# Substitutions in a nanobody against a bacterial nucleotidyl transferase domain protein

The starting design was a 124-residue nanobody (VHH) modelled against a bacterial polymerase nucleotidyl transferase domain-containing protein, with CDR2 and CDR3 resting on a largely hydrophobic helical patch. All structures and binding outcomes described here came from computation, and none was measured.

Target sequence: MSKKEIEKILRRNKAILKKYKVSKVGIFGSFATGKTKKKSDVDLLVEFEDVIDLFDFVHLTDEIQKVLKVKVDLSTPDAIKPYIKPMILREVEWIEGL

Starting nanobody: QVQLVESGGGLVQAGGSLTLSCVASGRTDSIKVMGWFRQAPGKEREFVAAILWSVGITNYADSVKGRFTISRDDAKNTVYLQMNSLKPEETAVYYCAAGRDVRYFRLPSGVDYWGQGTQVTVSS

Co-folded model of the target and the binder:
């Protein structure tokens, strides 16, 4: 699965993102750099319109994994350790037209 | 196996504050959620707060929202519960809890590992 395919699937499934009030989604890690291996997890950075509940975050992760059919690692900017955050934010490719 | 060790319990006056700590040790790499339950005399063990280990997102029982704060320290495998504006009805044994599956963590049956508990007593 390629970065373009991930973007296409997420655009097709905007309803999931809207349900959980996701304001931005970005791809980072191996899929953003093109250094994917077989069975690579998809690293996604998400931002929310409001504070999200723990159980909704888990449900969001599950729903995204169902549509992408690969393991998904969802993170937020606040969860990224400060020392690597600038690197990830430079690397991340935000998906336009959510 | 995972061991959970609570500390920070004690006697506090109504309106006071207390911080509980829970250190996790052993095979902690499978833990996805940690949190706190409490059990008052003659009552069932009830959910208080949880934190998702990977991203630090939280959930609270309605009765404690705005007064209690759960947090974590990844480096120390430690979870904290800051309890402010404590009420006498919050007198209970507080248990640290950990789970490998988040879905049913609000229920005692959804918890995989329990601490021994720490007594919190709120005097009027």
């Amino acid at each position: 699965m390629s970065k373009k395919e991930i973007e296409k699937i997420l655009r097709r499934n905007k309803a999931i993102l809207k349900k959980y009030k996701v304001s931005k989604v970005g791809i980072f890690g191996s899929f953003a750099t093109g250094k994917t291996k077989k069975k690579s997890d998809v690293d996604l950075l998400v931002e929310f319109e409001d504070v999200i509940d723990l159980f909704d975050f888990v449900h969001l992760t599950d729903e995204i994994q169902k549509v992408l059919k690969v393991k998904v690692d969802l993170s937020t900017p606040d969860a990224i350790k400060p020392y690597i955050k600038p690197m990830i934010l430079r690397e991340v490719e935000w998906i336009e037209g959510l | 196996q995972v061991q959970l060790v609570e500390s920070g319990g004690g006697l506090v006056q109504a309106g006071g504050s207390l911080t509980l700590s829970c250190v996790a040790s052993g095979r902690t790499d499978s833990i996805k959620v940690m949190g706190w339950f409490r059990q008052a005399p003659g009552k069932e063990r009830e959910f208080v707060a949880a934190i998702l280990w990977s991203v630090g997102i939280t959930n609270y029982a309605d009765s404690v929202k705005g007064r209690f704060t759960i947090s974590r320290d990844d480096a120390k495998n430690t979870v904290y519960l800051q309890m402010n504006s404590l009420k006498p009805e919050e007198t209970a044994v507080y248990y640290c809890a950990a789970g490998r599956d988040v879905r049913y963590f609000r229920l005692p049956s959804g918890v995989d590992y329990w601490g021994q508990g720490t007594q919190v007593t709120v005097s009027s």

Numbering is sequential along each chain, not by an antibody scheme. The binder's L52, V55 and I57 in CDR2 together covered target I52, L54, F57, V58 and A79. Binder T58 shared a backbone hydrogen bond with target L54, while binder N59 hydrogen-bonded to target D53 and lay against F55. From CDR3, V102 met target L54, F55 and V58, and R106 rested on target F55. Each candidate carried binder substitutions made on the incumbent, the best design so far.

## 1. V55->W, N59->M and V102->F

This combination was predicted to be very harmful, and no reliable pose emerged. It enlarged both valines facing the target's hydrophobic patch and removed the amide that bonded to target D53. Crowding or the lost bond could have been responsible.

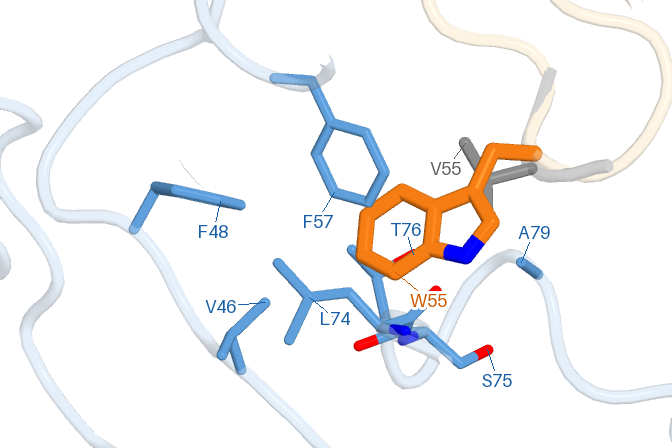
V55->W overlaid on the earlier pose near target F57, S75 and A79, with the old side chain gray, the new one orange and target residues blue. These views use one predicted model apiece and draw its polar contacts as dashes; the text follows the consensus of the predictions, so the two can differ.

## 2. I51->L, I57->N and R103->H

These substitutions were expected to hurt badly, leaving the binding mode undefined. Binder I51 and R103 had only grazed the target, whereas I57 lay against target I52, L54 and F57. A polar amide at that greasy spot was a plausible, unisolated cause.

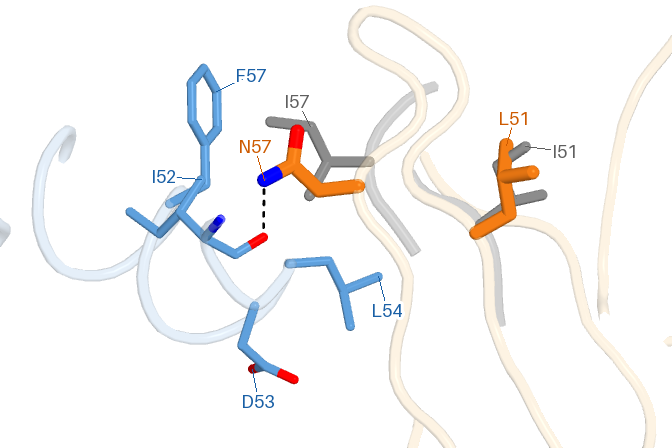
I57->N and I51->L beside target I52, D53, L54 and F57.

## 3. F105->Y

The predicted effect of F105->Y was strongly negative, with no dependable pose. This CDR3 phenylalanine had made no stable target contact, so the contacts did not explain the cost of adding a hydroxyl.

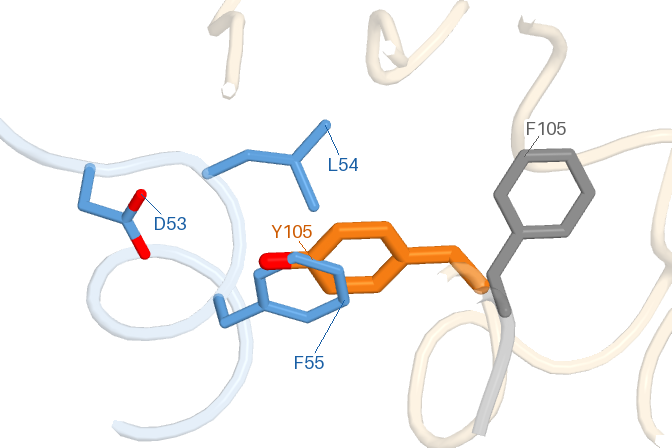
F105->Y overlaid on the earlier pose near target D53, L54 and F55.

## 4. V33->I, V55->A and I57->N

Together these were predicted to be very harmful, and the complex became uncertain. Binder V33 in CDR1 had only brushed target L54. The other substitutions both withdrew hydrophobic surface from target F57, which may have mattered more.

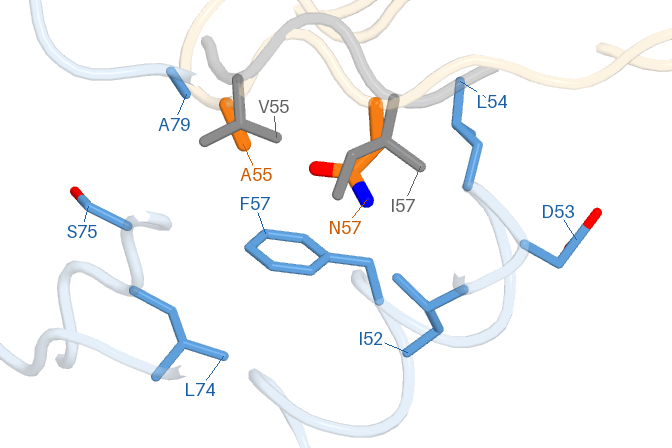
I57->N and V55->A near target I52, L54, F57 and A79.

## 5. S54->N, I57->Y and R106->G

This candidate was expected to hurt binding greatly and could not be placed reliably. It enlarged the serine near target A79, brought a bulky ring to the site by target L54 and F57, and deleted the side chain on target F55. Their individual effects were inseparable.

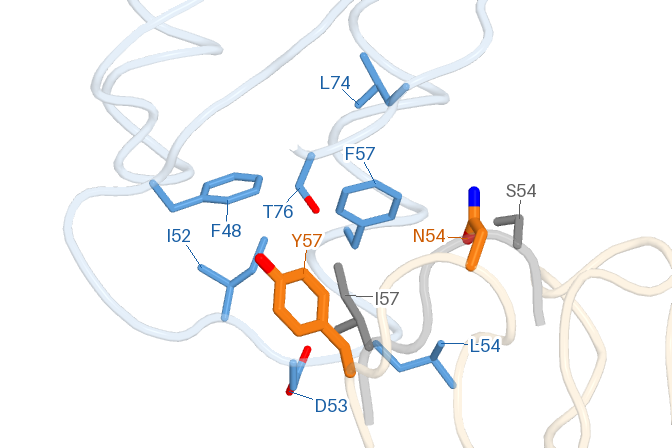
I57->Y and S54->N near target I52, L54 and F57.

## 6. L52->A

L52->A was predicted to be harmful and gave no trustworthy pose. The leucine had reached target L54, F57 and V58, and a methyl group was probably too short to fill the space among them.

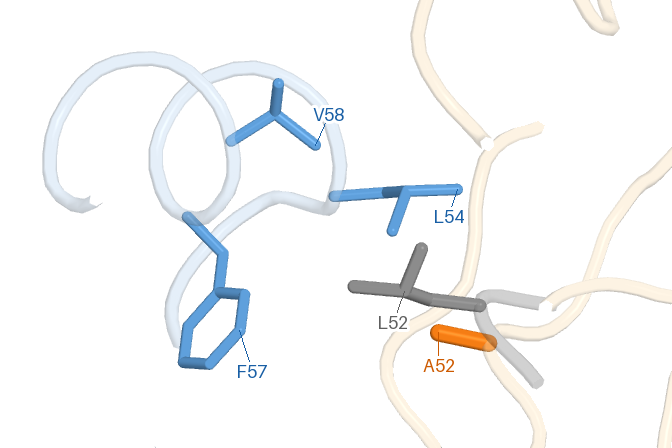
L52->A beside target L54, F57 and V58.

## 7. V33->P, L52->M and S54->D

The predicted effect was strongly negative, without a settled pose. Methionine kept binder position 52 hydrophobic but changed its shape, proline constrained CDR1, and aspartate put a charge near target A79. Any of these could have contributed.

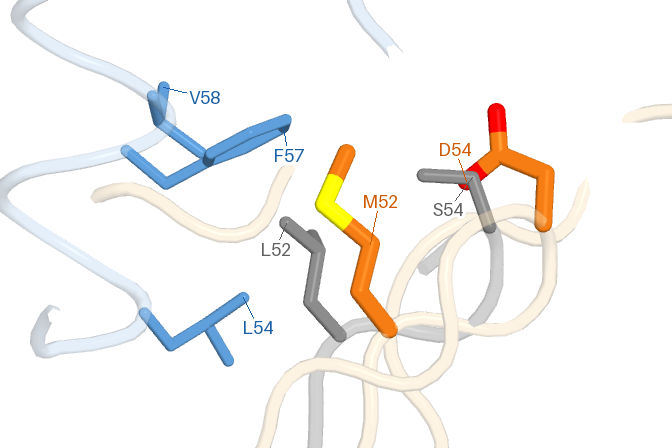
L52->M and S54->D near target L54, F57 and V58.

## 8. R106->V

R106->V was expected to hurt severely, and no clear binding mode remained. Arginine can lay its long chain and flat guanidinium against an aromatic ring such as target F55, which short, branched valine probably could not reproduce.

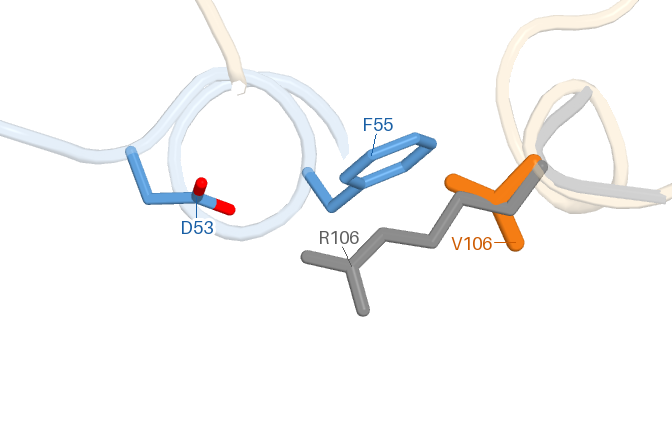
R106->V overlaid on the earlier pose near target D53 and F55.

## 9. I31->T

I31->T was predicted to be helpful, and this candidate became the incumbent. Neither side chain made lasting target contact from CDR1. Elsewhere, binder V55 gained packing on target S75, binder N59 on target D53, and binder D74 formed a salt bridge with target K81. The benefit therefore seemed indirect.

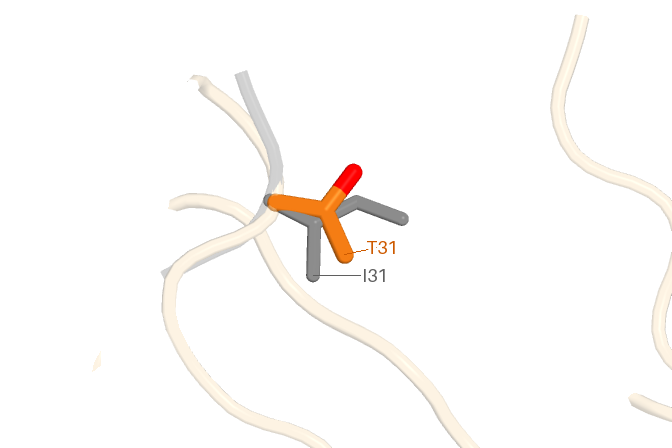
I31->T, with no target residue close enough to draw.

## 10. V55->G

The predicted effect of V55->G was strongly negative, and the pose became unreliable. Valine had nestled against target F57, S75 and A79. Glycine offered no side chain there and may also have loosened CDR2.

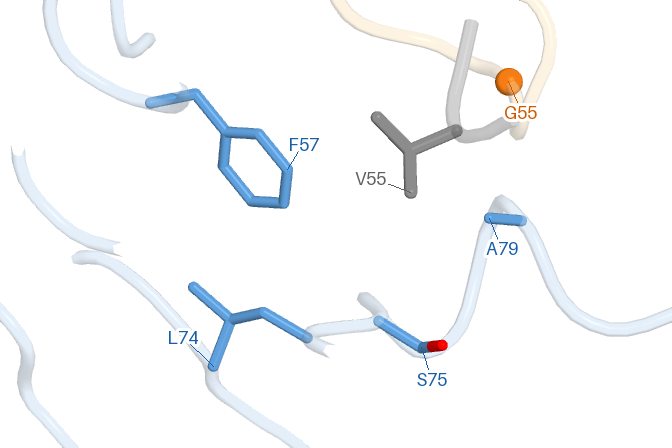
V55->G beside target F57, L74, S75 and A79.

## 11. V55->I

V55->I was expected to hurt. Isoleucine retained target F57 and A79 but lost S75. With the glycine result, this suggested a site closely sized for valine.

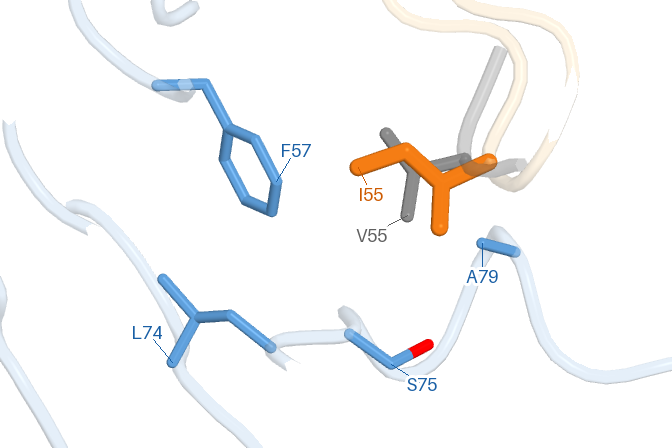
V55->I beside target F57, L74, S75 and A79.

## 12. I57->L

I57->L was predicted to be helpful and was carried forward. Leucine met the same target residues, I52, L54 and F57, and binder N59 now reached target L54, although the contacts gained with I31->T disappeared. Moving the branch point may have improved the fit while preserving the aliphatic character that asparagine and tyrosine lacked.

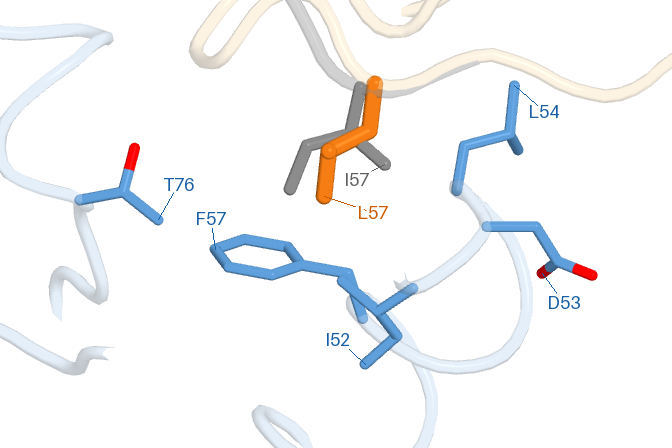
I57->L beside target I52, L54 and F57.

## 13. T58->Q, V102->N and F105->Y

This set was expected to hurt. Binder Q58 kept the backbone bond to target L54, Y105 reached that same leucine, and N102 held target V58 but released F55. Binder L57 gained target D53, and the salt bridge to target K81 returned. However, binder L52 lost target V58, and binder N59 lost target L54 and F55, so thinner hydrophobic packing may have outweighed the gains.

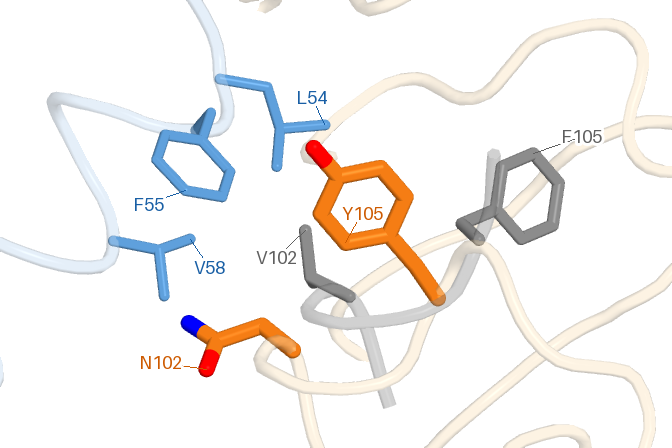
V102->N and F105->Y near target L54, F55 and V58.

## 14. T58->Q, G99->P and V102->N

The predicted effect was positive, and all three substitutions entered the incumbent. Binder Q58 gave up the backbone bond to target L54, N102 kept only target V58, and L52 lost V58. Meanwhile, binder D29 formed a salt bridge with target K71, binder T31 met target D73, and binder V55 regained target S75.

This candidate differed from the previous one only in having P99 and retaining F105. Proline made no stable target contact but may have stiffened CDR3 favorably. Its effect could not be separated from the absence of the tyrosine.

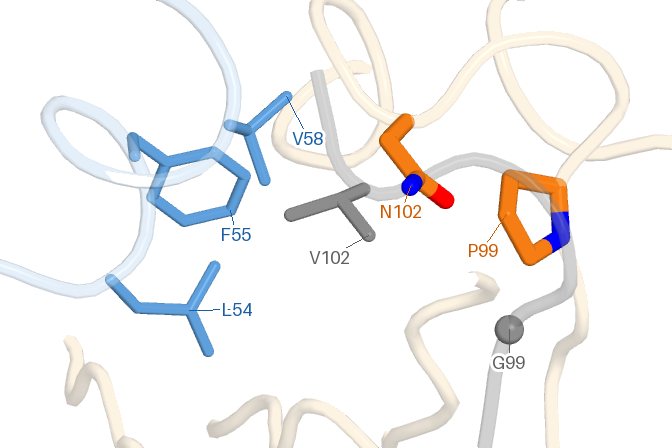
V102->N and G99->P near target L54, F55 and V58.

## 15. Y104->D

Y104->D was predicted to be harmful. The tyrosine had no persistent target contact, while aspartate settled against target F55, a poor partner for a carboxylate. Binder T31, N59 and N102 lost packing on target D73, L54 and V58, respectively, suggesting a wider shift.

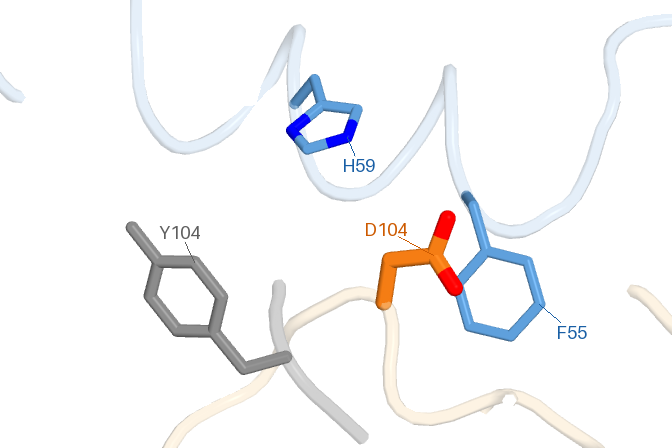
Y104->D near target F55 and H59.

## 16. V33->P

V33->P was expected to hurt substantially. In the incumbent, valine sat against target L54, whereas proline only skimmed L54 and V58. Binder T31, N102 and R103 also lost packing on target D73, V58 and D62, respectively. Proline may have distorted the backbone supporting these contacts.

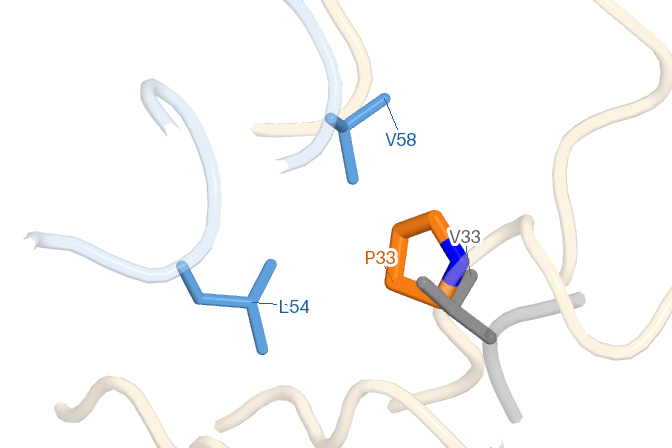
V33->P near target L54 and V58.

## 17. R100->K

R100->K was predicted to be harmless but offered no clear gain, so the incumbent stayed. Both side chains were positively charged, and neither engaged the target steadily from this CDR3 position.

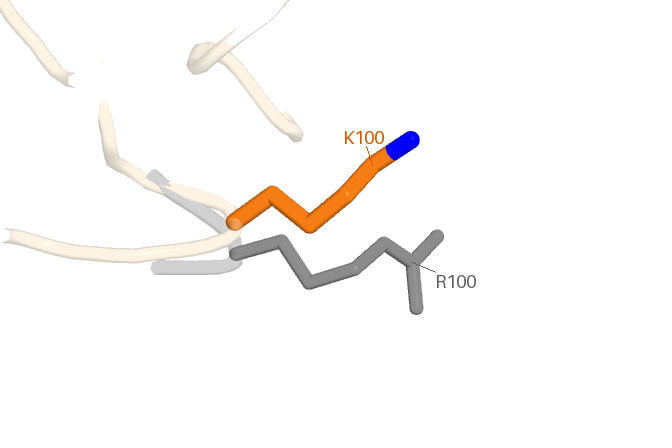
R100->K, with no target residue close enough to draw.

## 18. A50->S, R103->K and R106->K

The predicted effect was strongly negative, with no credible pose. Binder R103 had lain along target V58, H59 and D62, forming a salt bridge with D62 despite the nearby positive K66, and binder R106 had covered target F55. Lysine preserved charge but lacked the flat guanidinium, which may have mattered. Serine also added polarity near target L54 and F55, so no single cause was established.

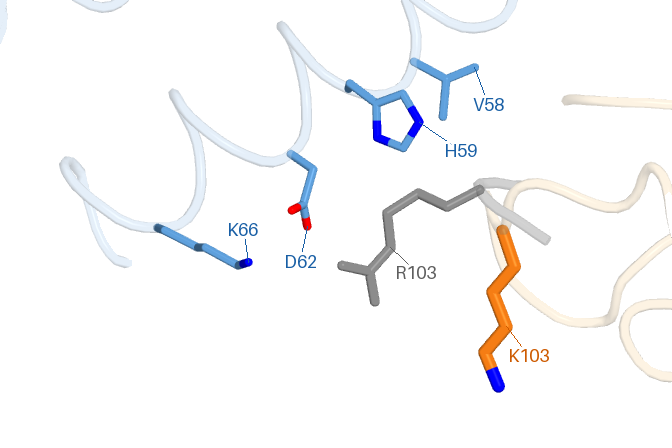
R103->K overlaid on the earlier pose near target V58, H59, D62 and K66.

## Final design and target preferences

The best design was candidate 14, carrying I31->T, I57->L, T58->Q, G99->P and V102->N. It was predicted to be far better than the start, with moderate confidence in the modelled interface.

Final nanobody: QVQLVESGGGLVQAGGSLTLSCVASGRTDSTKVMGWFRQAPGKEREFVAAILWSVGLQNYADSVKGRFTISRDDAKNTVYLQMNSLKPEETAVYYCAAPRDNRYFRLPSGVDYWGQGTQVTVSS

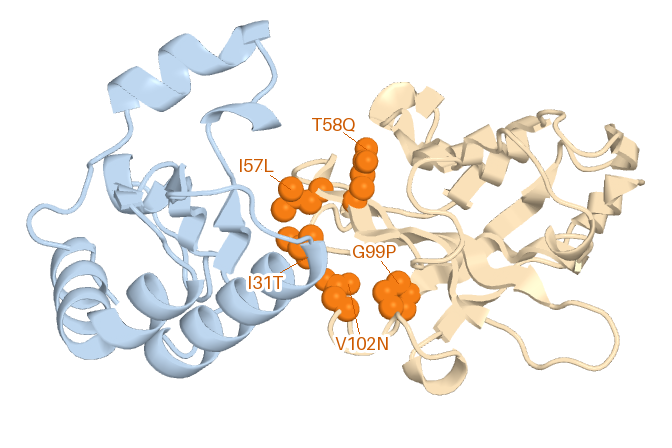
The final complex, with the target pale blue, the binder pale orange and side chains differing from the start as orange spheres.

The predictions favored closely fitted aliphatic side chains over target L54 and F57: leucine at binder positions 52 and 57, valine at 33, and valine at 55, which also reached target S75 and A79. Target F55 was covered by binder N59, F105 and R106, with N59 also hydrogen-bonding to target D53. Around this core, the preferred design paired binder R103 with target D62 and D29 with target K71, and set T31 on target D73 and N102 on target V58. Support for N102 and P99 came only from combined substitutions.

The predictions argued against shortening L52 or R106, resizing V55, and placing proline at binder position 33, aspartate at 104 or tyrosine at 105. More tentatively, they disfavored polar or bulky residues at binder position 57 and replacement of R103. Above all, they favored preserving snug hydrophobic coverage of target L54, F55 and F57.